The starting design is an antibody Fv that rests mainly through its heavy chain (HC) loops, with support from the light chain (LC), on helices and adjoining loops of its target. That target is the Ner winged helix-turn-helix DNA-binding domain-containing protein of a BD1-7 clade bacterium, or possibly one domain of it. All structures and binding effects here are computed, not measured.

Target: MSKLETTHSPAEDWHPEDIKAEIRKRCGSVAALAQANGYEKPRTFLNVLRMKYPKVEAIIADAIGVPAAEIWPSRYQDPIKIRPLNHRSVA

Starting design: VH: QVKLQQSGAEFVKAGASVKLSCKTSGYRSTSRRVHWVKQSPGQGLEWIGEILPSIGFINYNQKFKGKATLTVDKSSSTAYMHLNSLTSEDSAVYYCTSQYYSDSSWGQGTTVTVSS VL: DIELTQSPLSLPVSLGDQASISCTSSQSLPSRSLLNYRHWYLQKPGQSPKLLIYTRNNRASGVPDRFSGSGSGTDFTLKISRVEAADLGIYFCSQHRSAQVTFGGGTKLEIK

In silico complex, binder last:
């Protein structure tokens, strides 16, 4: 991916069905992953597919081994529209 | 970063079984997958399978179904691999490894030597 | 099934040479399935493999900039701009696809 083109649209995010399919392949089911993480019912957990939900995004990223910014680029936008970053990298 | 510490070398007879251990620690170690890899003489690497500690869900390389069984004990943060019905072809170094994007750790390896 | 073919199997060099190792996957995934992660590892004698390059072209922490990864589609390449003695050993490519991992056969980087 070009670093100079890090402004991302929702069309670049993984399709919800691809996310669910990968969860099934890696975790058995969405319900199993949700329950292992304290979500007794998957309905709230699945809101991640429709809107920002950083806590659940991190859970899914860890479970399938793919960073959340790669699954949902539009939700982890870098301020790259400002080509020279004003904020210097810090530890 | 995940740290992986493996059990010591095993010297066993053909037909026996062995259970190898991989103690995990460090940041997010209980939520990160543990993979098992076989390194045969001649230095080839074969992926055996993976286990997700939080659920206990496992994916195997089809070649190793029936030979290897992966488990995890969450209370001790230890992943295990059981190898059954050992033959000389099972003599190898076995690694556990954790890989998440840039965060990569390998155990030191456990040598299994199977004698007739 | 995904197979990874590394080339060459043995790469004799003089210190200071540029080295290039290729890895070819039997399949490419559609862009919608971005789980096709390609990594490079170095295993020095008596040691565990260590990550050099993750996700095609990113250097792992502490890896010098003389190591670079590139590639697209089915092909990816590791280059070493100036080989040092510490670089000698066996290089493996890997590909992670939908809960399966495949390794290349290895390339031994050794002195002529």
């Amino acid at each position: 991916m070009s670093k100079l083109e890090t402004t991302h649209s929702p069309a670049e995010d993984w399709h919800p069905e691809d996310i669910k399919a990968e969860i099934r392949k890696r975790c058995g089911s969405v319900a199993a992953l949700a329950q292992a993480n304290g979500y007794e019912k998957p309905r709230t957990f699945l809101n991640v597919l429709r809107m920002k939900y950083p806590k659940v995004e991190a859970i899914i990223a860890d479970a399938i081994g793919v960073p959340a910014a790669e699954i949902w680029p539009s939700r982890y936008q870098d301020p790259i529209k400002i080509r020279p970053l004003n904020h210097r990298s810090v530890a | 970063q995940v740290k992986l510490q493996q059990s010591g070398a095993e010297f066993v007879k053909a037909g026996a079984s062995v259970k190898l251990s991989c103690k995990t620690s460090g940041y997010r170690s209980t939520s990160r997958r543990v993979h098992w890899v076989k390194q045969s003489p001649g230095q080839g690497l074969e992926w055996i399978g993976e286990i997700l500690p939080s659920i206990g869900f496992i994916n195997y390389n089809q070649k190793f179904k029936g030979k290897a069984t992966l488990t995890v004990d969450k209370s001790s943060s230890t992943a295990y691999m059981h190898l059954n019905s050992l033959t000389s072809e099972d003599s190898a170094v076995y690694y556990c490894t954790s890989q998440y994007y840039s965060d990569s750790s390998w155990g030191q390896g456990t040598t299994v030597t199977v004698s007739s | 099934d995904i197979e990874l073919t590394q080339s060459p199997l043995s790469l004799p060099v003089s210190l200071g040479d540029q080295a290039s190792i290729s890895c070819t996957s039997s399949q490419s995934l559609p862009s919608r399935s971005l789980l096709n992660y390609r990594h490079w590892y170095l295993q020095k004698p008596g040691q565990s493999p260590k990550l050099l390059i993750y996700t095609r072209n990113n250097r792992a922490s502490g890896v010098p900039d003389r190591f670079s990864g590139s590639g697209s589609g089915t092909d990816f390449t590791l280059k070493i701009s100036r080989v040092e003695a510490a670089d000698l050993g066996i290089y493996f490519c890997s590909q992670h696809r939908s809960a399966q991992v495949t390794f290349g056969g290895g390339t031994k980087l050794e002195i002529k």

Numbering is sequential along each chain, and residues without an HC or LC label belong to the target. In CDR-H1, HC R28, HC S31 and HC R32 converge on the acidic D62. CDR-H2 covers the stretch from K25 to L33, and CDR-H3 lies over G65 and P67. The LC reaches W14, E22, V66 and E70.

Trial 1 combines HC S31A, HC Y101K and LC S98V, and predicted binding is greatly reduced. Removing the serine hydroxyls costs hydrogen bonds to D62 and E22, although LC V98 touches K25 and HC K101 still meets P67. The salt bridges from HC R32 to D62 and HC E50 to R26 also disappear, so lost polar pairing may contribute.

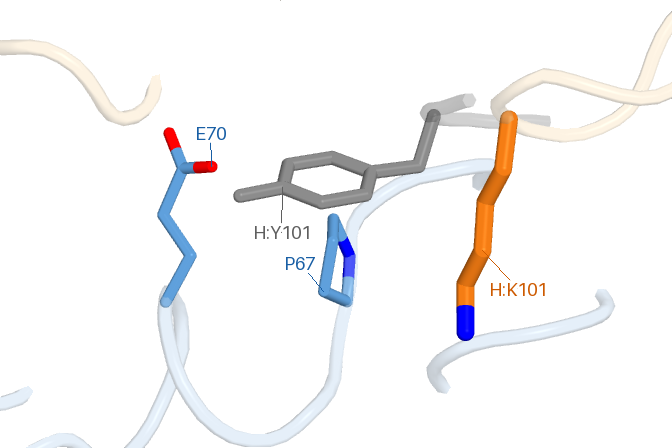
HC Y101K near P67 and E70, with the old side chain gray, the new one orange and target residues blue. Only one of the repeated predictions is pictured each time, with dashes for its possible hydrogen bonds; only those that persist from model to model count as bonds in the text.

In trial 2, HC S31E, HC Y100W and LC S98N leave predicted binding essentially unchanged. HC E31 makes no steady contact, as might be expected of an acid near D62, and HC R32 loses its salt bridge. New hydrogen bonds from HC W100 to D62 and LC N98 to K25 may compensate. The starting design is kept.

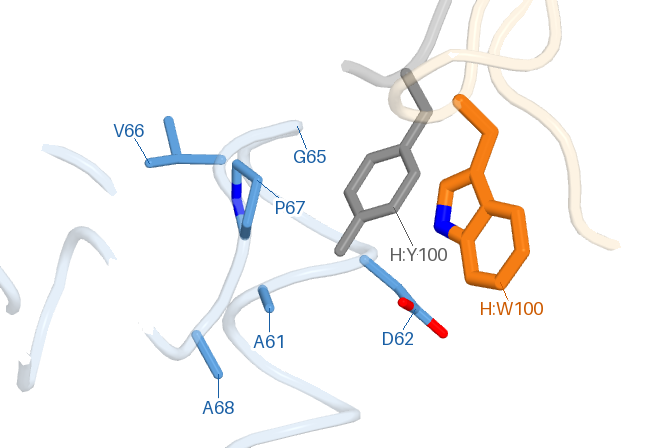
HC Y100W beside A61, D62 and G65.

Trial 3, with HC N59S, HC Y101K and LC Y37F, is predicted to impair binding. The shorter HC S59 no longer reaches the K25 backbone. LC F37 stays on V66 but lacks the hydroxyl that bonded to E70, and HC K101 again just rests on P67.

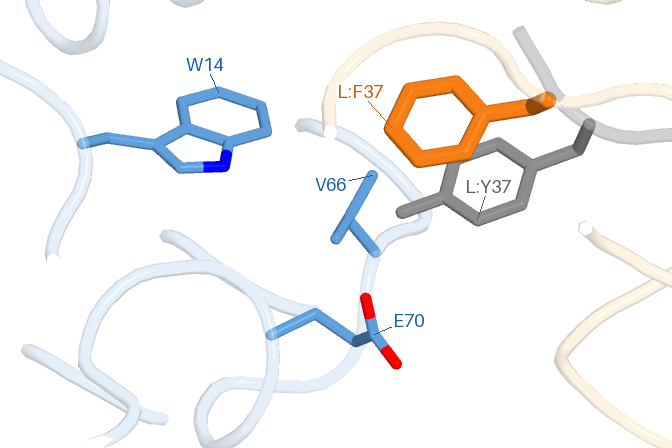
LC Y37F with W14, V66 and E70.

Pairing HC R28S with LC Y37F in trial 4 is predicted to be harmful. Serine cannot replace the arginine's salt bridge to D62, and as the binder shifts, HC S31 and HC R32 lose their bonds to that acid too. LC F37 trades E70 for nonpolar contact with W14 and I64, apparently too little to make up the difference.

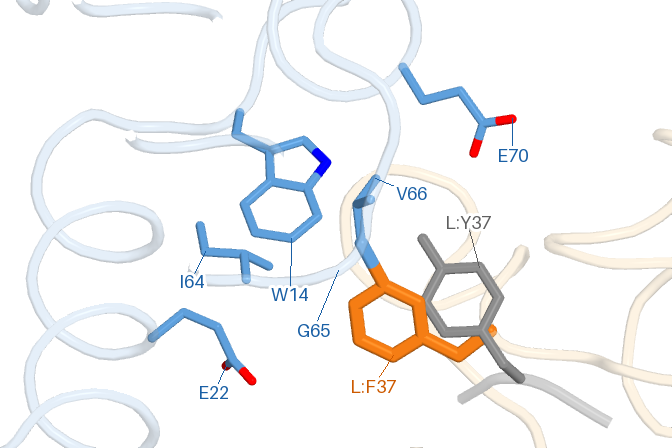
LC Y37F among W14, I64, V66 and E70.

Trial 5 introduces HC R32N, HC L52R and LC R32Y, which are predicted to diminish binding sharply. The original residues paired with D62, lay against C27 and bonded to the D13 backbone, respectively. The variant cannot be placed reliably on the target, so its contacts and the cause of the drop are uncertain.

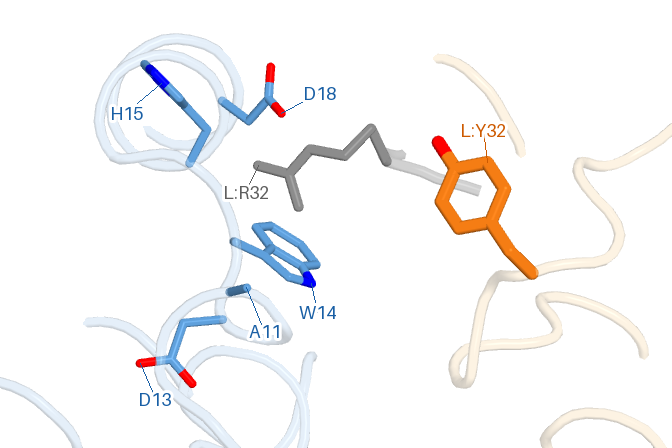
LC R32Y near D13 and W14, with the variant laid onto the earlier design's pose.

In trial 6, HC I55V and HC S102Y are predicted to improve binding. The smaller valine gives up C27 but keeps the helical A32 and L33, and HC Y100 gains contact with V66. HC position 102 has no steady contact before or after, so the source of the gain is unclear. Both changes carry forward into the best design so far.

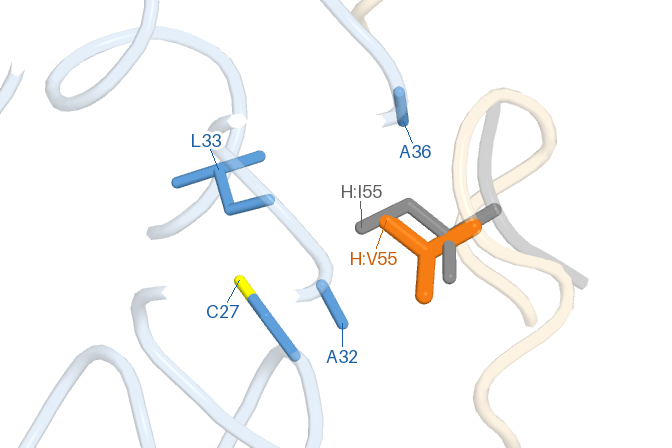
HC I55V against C27, A32 and L33.

With HC R28Q and LC S31Q in trial 7, predicted binding is reduced. The neutral HC Q28 leaves D62 for H87 in a shifted pose, and HC S31 loses D62 as well. LC position 31 stays out of contact, which suggests that the missing arginine charge matters more.

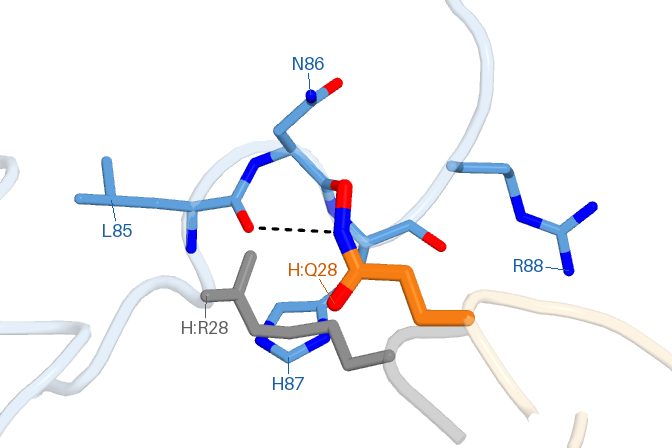
HC R28Q near H87 and R88, with the old binder laid onto the new pose.

Trial 8 makes the changes LC R32M, LC L35F and LC R56F, which are predicted to be harmless. The pose moves and LC M32 picks up T7 and H8. LC F35 covers W14 and E22 just as leucine did, while LC position 56 remains away from the target. None is retained.

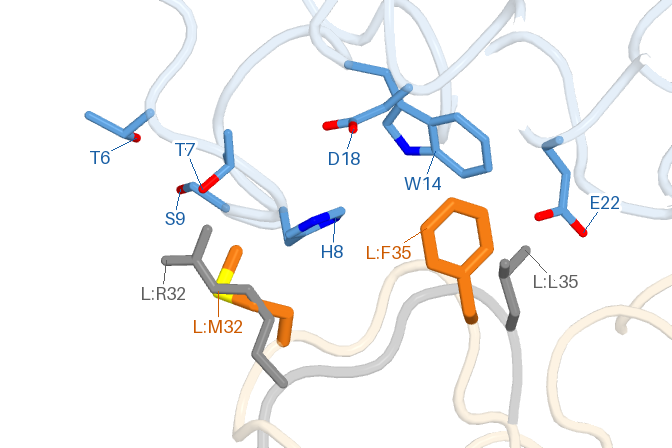
LC L35F and LC R32M with T7, H8, W14 and E22.

The set HC R32M, HC S54Y and LC T55A in trial 9 is predicted to diminish binding. Uncharged methionine drops the salt bridge to D62, and HC R28 and HC S31 lose their bonds to it as the binder moves. HC Y54 only grazes A36, and a new contact between LC A55 and V66 seems a poor exchange.

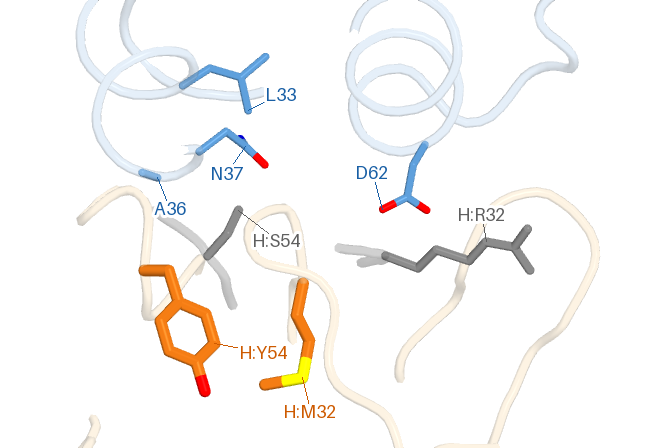
HC S54Y and HC R32M with L33, A36, N37 and D62.

Trial 10 brings together HC Y27H, HC R28S and HC Y101R, and predicted binding is reduced. HC S28 loses D62, while HC position 27 touches nothing steadily. In the altered pose, HC R101 forms its own salt bridge to D62 but abandons P67 and the tyrosine's hydrogen bond to E70. Supplying the charge from another loop does not appear to be equivalent.

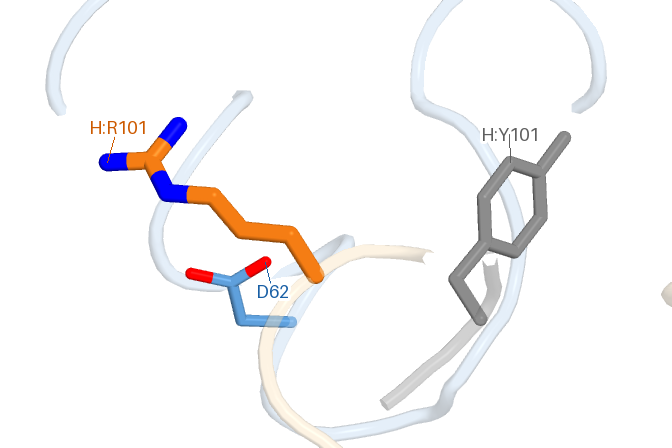
HC Y101R and D62, with the old binder laid onto the new pose.

In trial 11, HC V55L and HC Y101W are predicted to be harmful. Leucine touches C27 instead of A32 and L33, and tryptophan covers V66 and P67 without bonding to E70. The binder shifts, suggesting that one or both larger side chains fit less well.

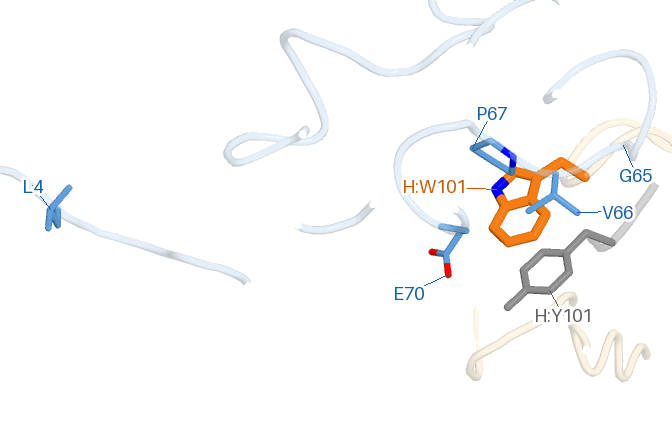
HC Y101W beside V66, P67 and E70.

Trial 12 combines HC Y100F, LC S98N and LC A99V and is predicted to boost binding. Without the hydroxyl, the HC F100 ring extends its contact to A61 and P67. LC N98 bonds to K25 where serine bonded to E22, and LC V99 presses on K25 and R26, which alanine only brushed. Closer packing is a plausible reason, though no change is isolated. This becomes the best design so far.

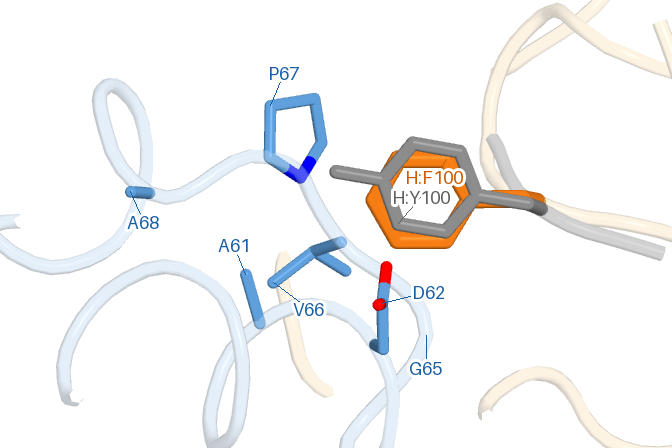
HC Y100F over A61, D62, G65, V66 and P67.

HC R28H and HC S31Y, in trial 13, are predicted to impair binding. Both positions let go of D62 as the pose changes: histidine turns to H87, and the bulky tyrosine merely skims N37. These new contacts seem not to replace a salt bridge and hydrogen bond to the acid.

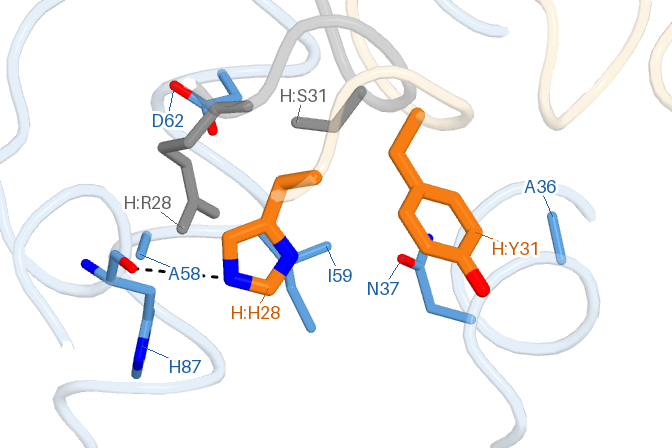
HC R28H and HC S31Y with N37, D62 and H87.

After HC R33L, HC E50N and LC L35I in trial 14, predicted binding is about unchanged. HC L33 loses the arginine's backbone hydrogen bonds to A63 and I64, but also removes a positive charge close to R26, which HC E50 was hardly touching. LC I35 adds I64 and V66 to its contacts. These effects may cancel, and the changes are not kept.

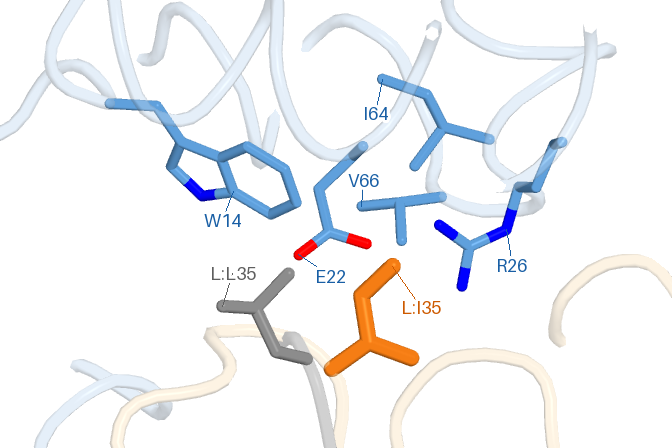
LC L35I among W14, E22, I64 and V66.

Trial 15 pairs LC L34P with LC L35I and is predicted to be harmless. Proline touches W14 as leucine did, and isoleucine again extends to I64 and V66. The extra contact brings no evident benefit, and the best design so far stands.

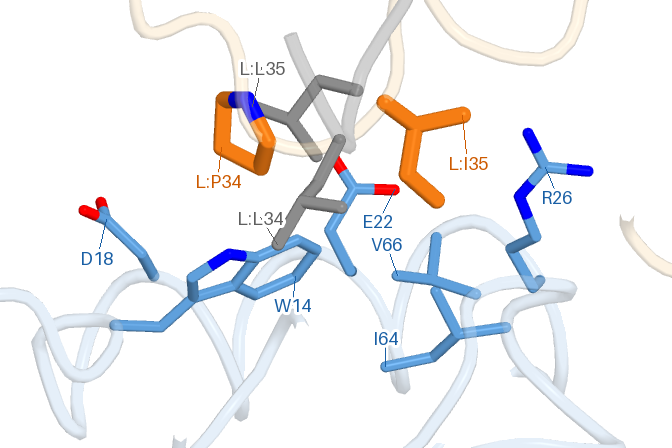
LC L35I and LC L34P near W14, E22, I64 and V66, with the old binder laid onto the new pose.

In trial 16, HC S31T, HC Q99L and LC L35I are predicted to be helpful. Threonine keeps a small hydroxyl-bearing side chain bonded to D62, HC position 99 remains out of contact, and LC I35 now touches only W14. Elsewhere, HC R33 bonds to the R26 backbone without the close approach of like charges, and HC Y102 reaches P67. The gain may therefore be indirect, and all the changes carry forward.

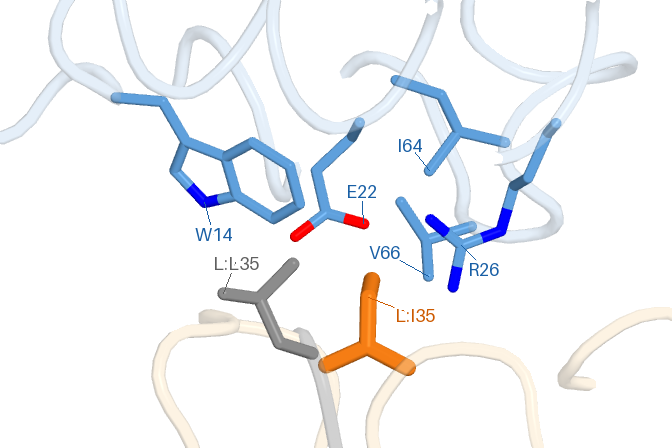
LC L35I with W14, E22 and V66.

Trial 17 applies HC R33V, HC F100N and HC Y101S, and predicted binding is reduced. Valine touches A63 but cannot make the arginine's backbone hydrogen bonds. The small polar replacements in CDR-H3 scarcely reach G65 and give up V66, P67 and E70, suggesting that this loop surface is better matched by aromatic rings.

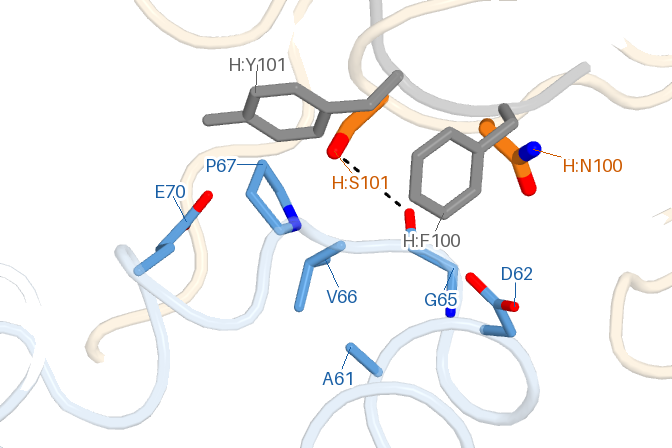
HC F100N and HC Y101S beside G65, V66, P67 and E70.

In trial 18, HC R28K, HC V55F and LC L34I are predicted to impair binding severely. Lysine keeps the charge yet fails to hold D62, and LC I34 loses W14 and D18. HC F55 leaves L33 and spreads onto C27 and A36. Its bulk may help displace the binder, which also lifts HC F100 off G65 and V66.

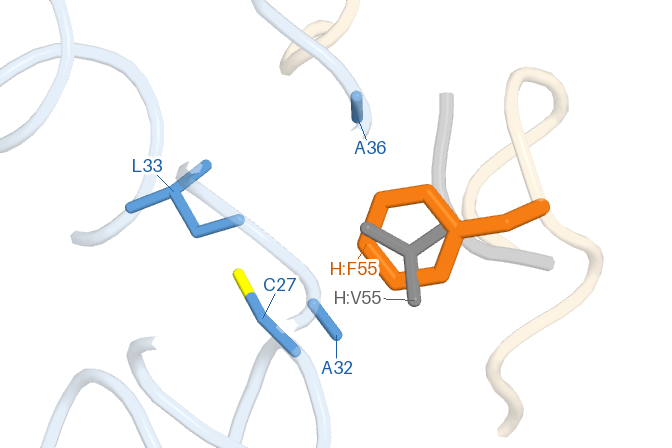
HC V55F against C27, A32, L33 and A36.

The best design overall comes from trial 16. It carries HC S31T, HC I55V, HC Q99L, HC Y100F, HC S102Y, LC L35I, LC S98N and LC A99V. Its interface is modelled with confidence, and its predicted binding is greatly improved over the start.

Final design: VH: QVKLQQSGAEFVKAGASVKLSCKTSGYRSTTRRVHWVKQSPGQGLEWIGEILPSVGFINYNQKFKGKATLTVDKSSSTAYMHLNSLTSEDSAVYYCTSLFYYDSSWGQGTTVTVSS VL: DIELTQSPLSLPVSLGDQASISCTSSQSLPSRSLINYRHWYLQKPGQSPKLLIYTRNNRASGVPDRFSGSGSGTDFTLKISRVEAADLGIYFCSQHRNVQVTFGGGTKLEIK

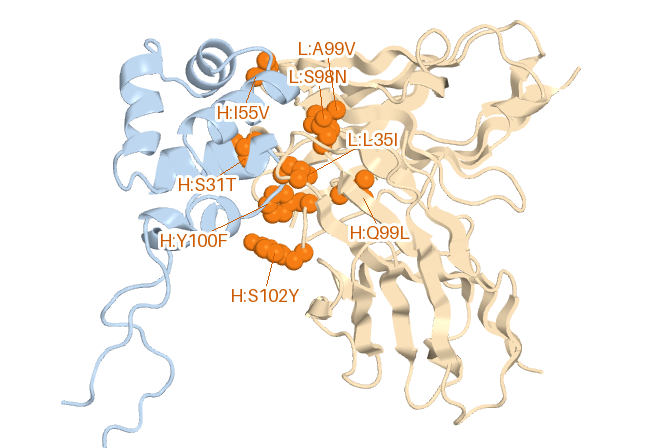
The final complex, with the target pale blue, the binder pale orange and side chains that differ from the start as orange spheres.

The predictions favor a binder that surrounds D62 with arginines at HC 28 and HC 32 and a small hydroxyl-bearing residue at HC 31. On the G65–P67 loop they favor aromatic rings, with phenylalanine at HC 100 and a tyrosine at HC 101 that also bonds to E70. A compact valine at HC 55 suits A32 and L33, while HC F57, HC N59, LC N98 and LC V99 supply packing and hydrogen bonds around K25 and R26. Near W14, LC 35 accepts several hydrophobic side chains. The changes to avoid are replacing HC R28 (even with lysine), HC R32 or HC Y101, putting leucine or phenylalanine at HC 55, and removing the hydroxyl of LC Y37. Since changes always come in groups, each preference is an inference.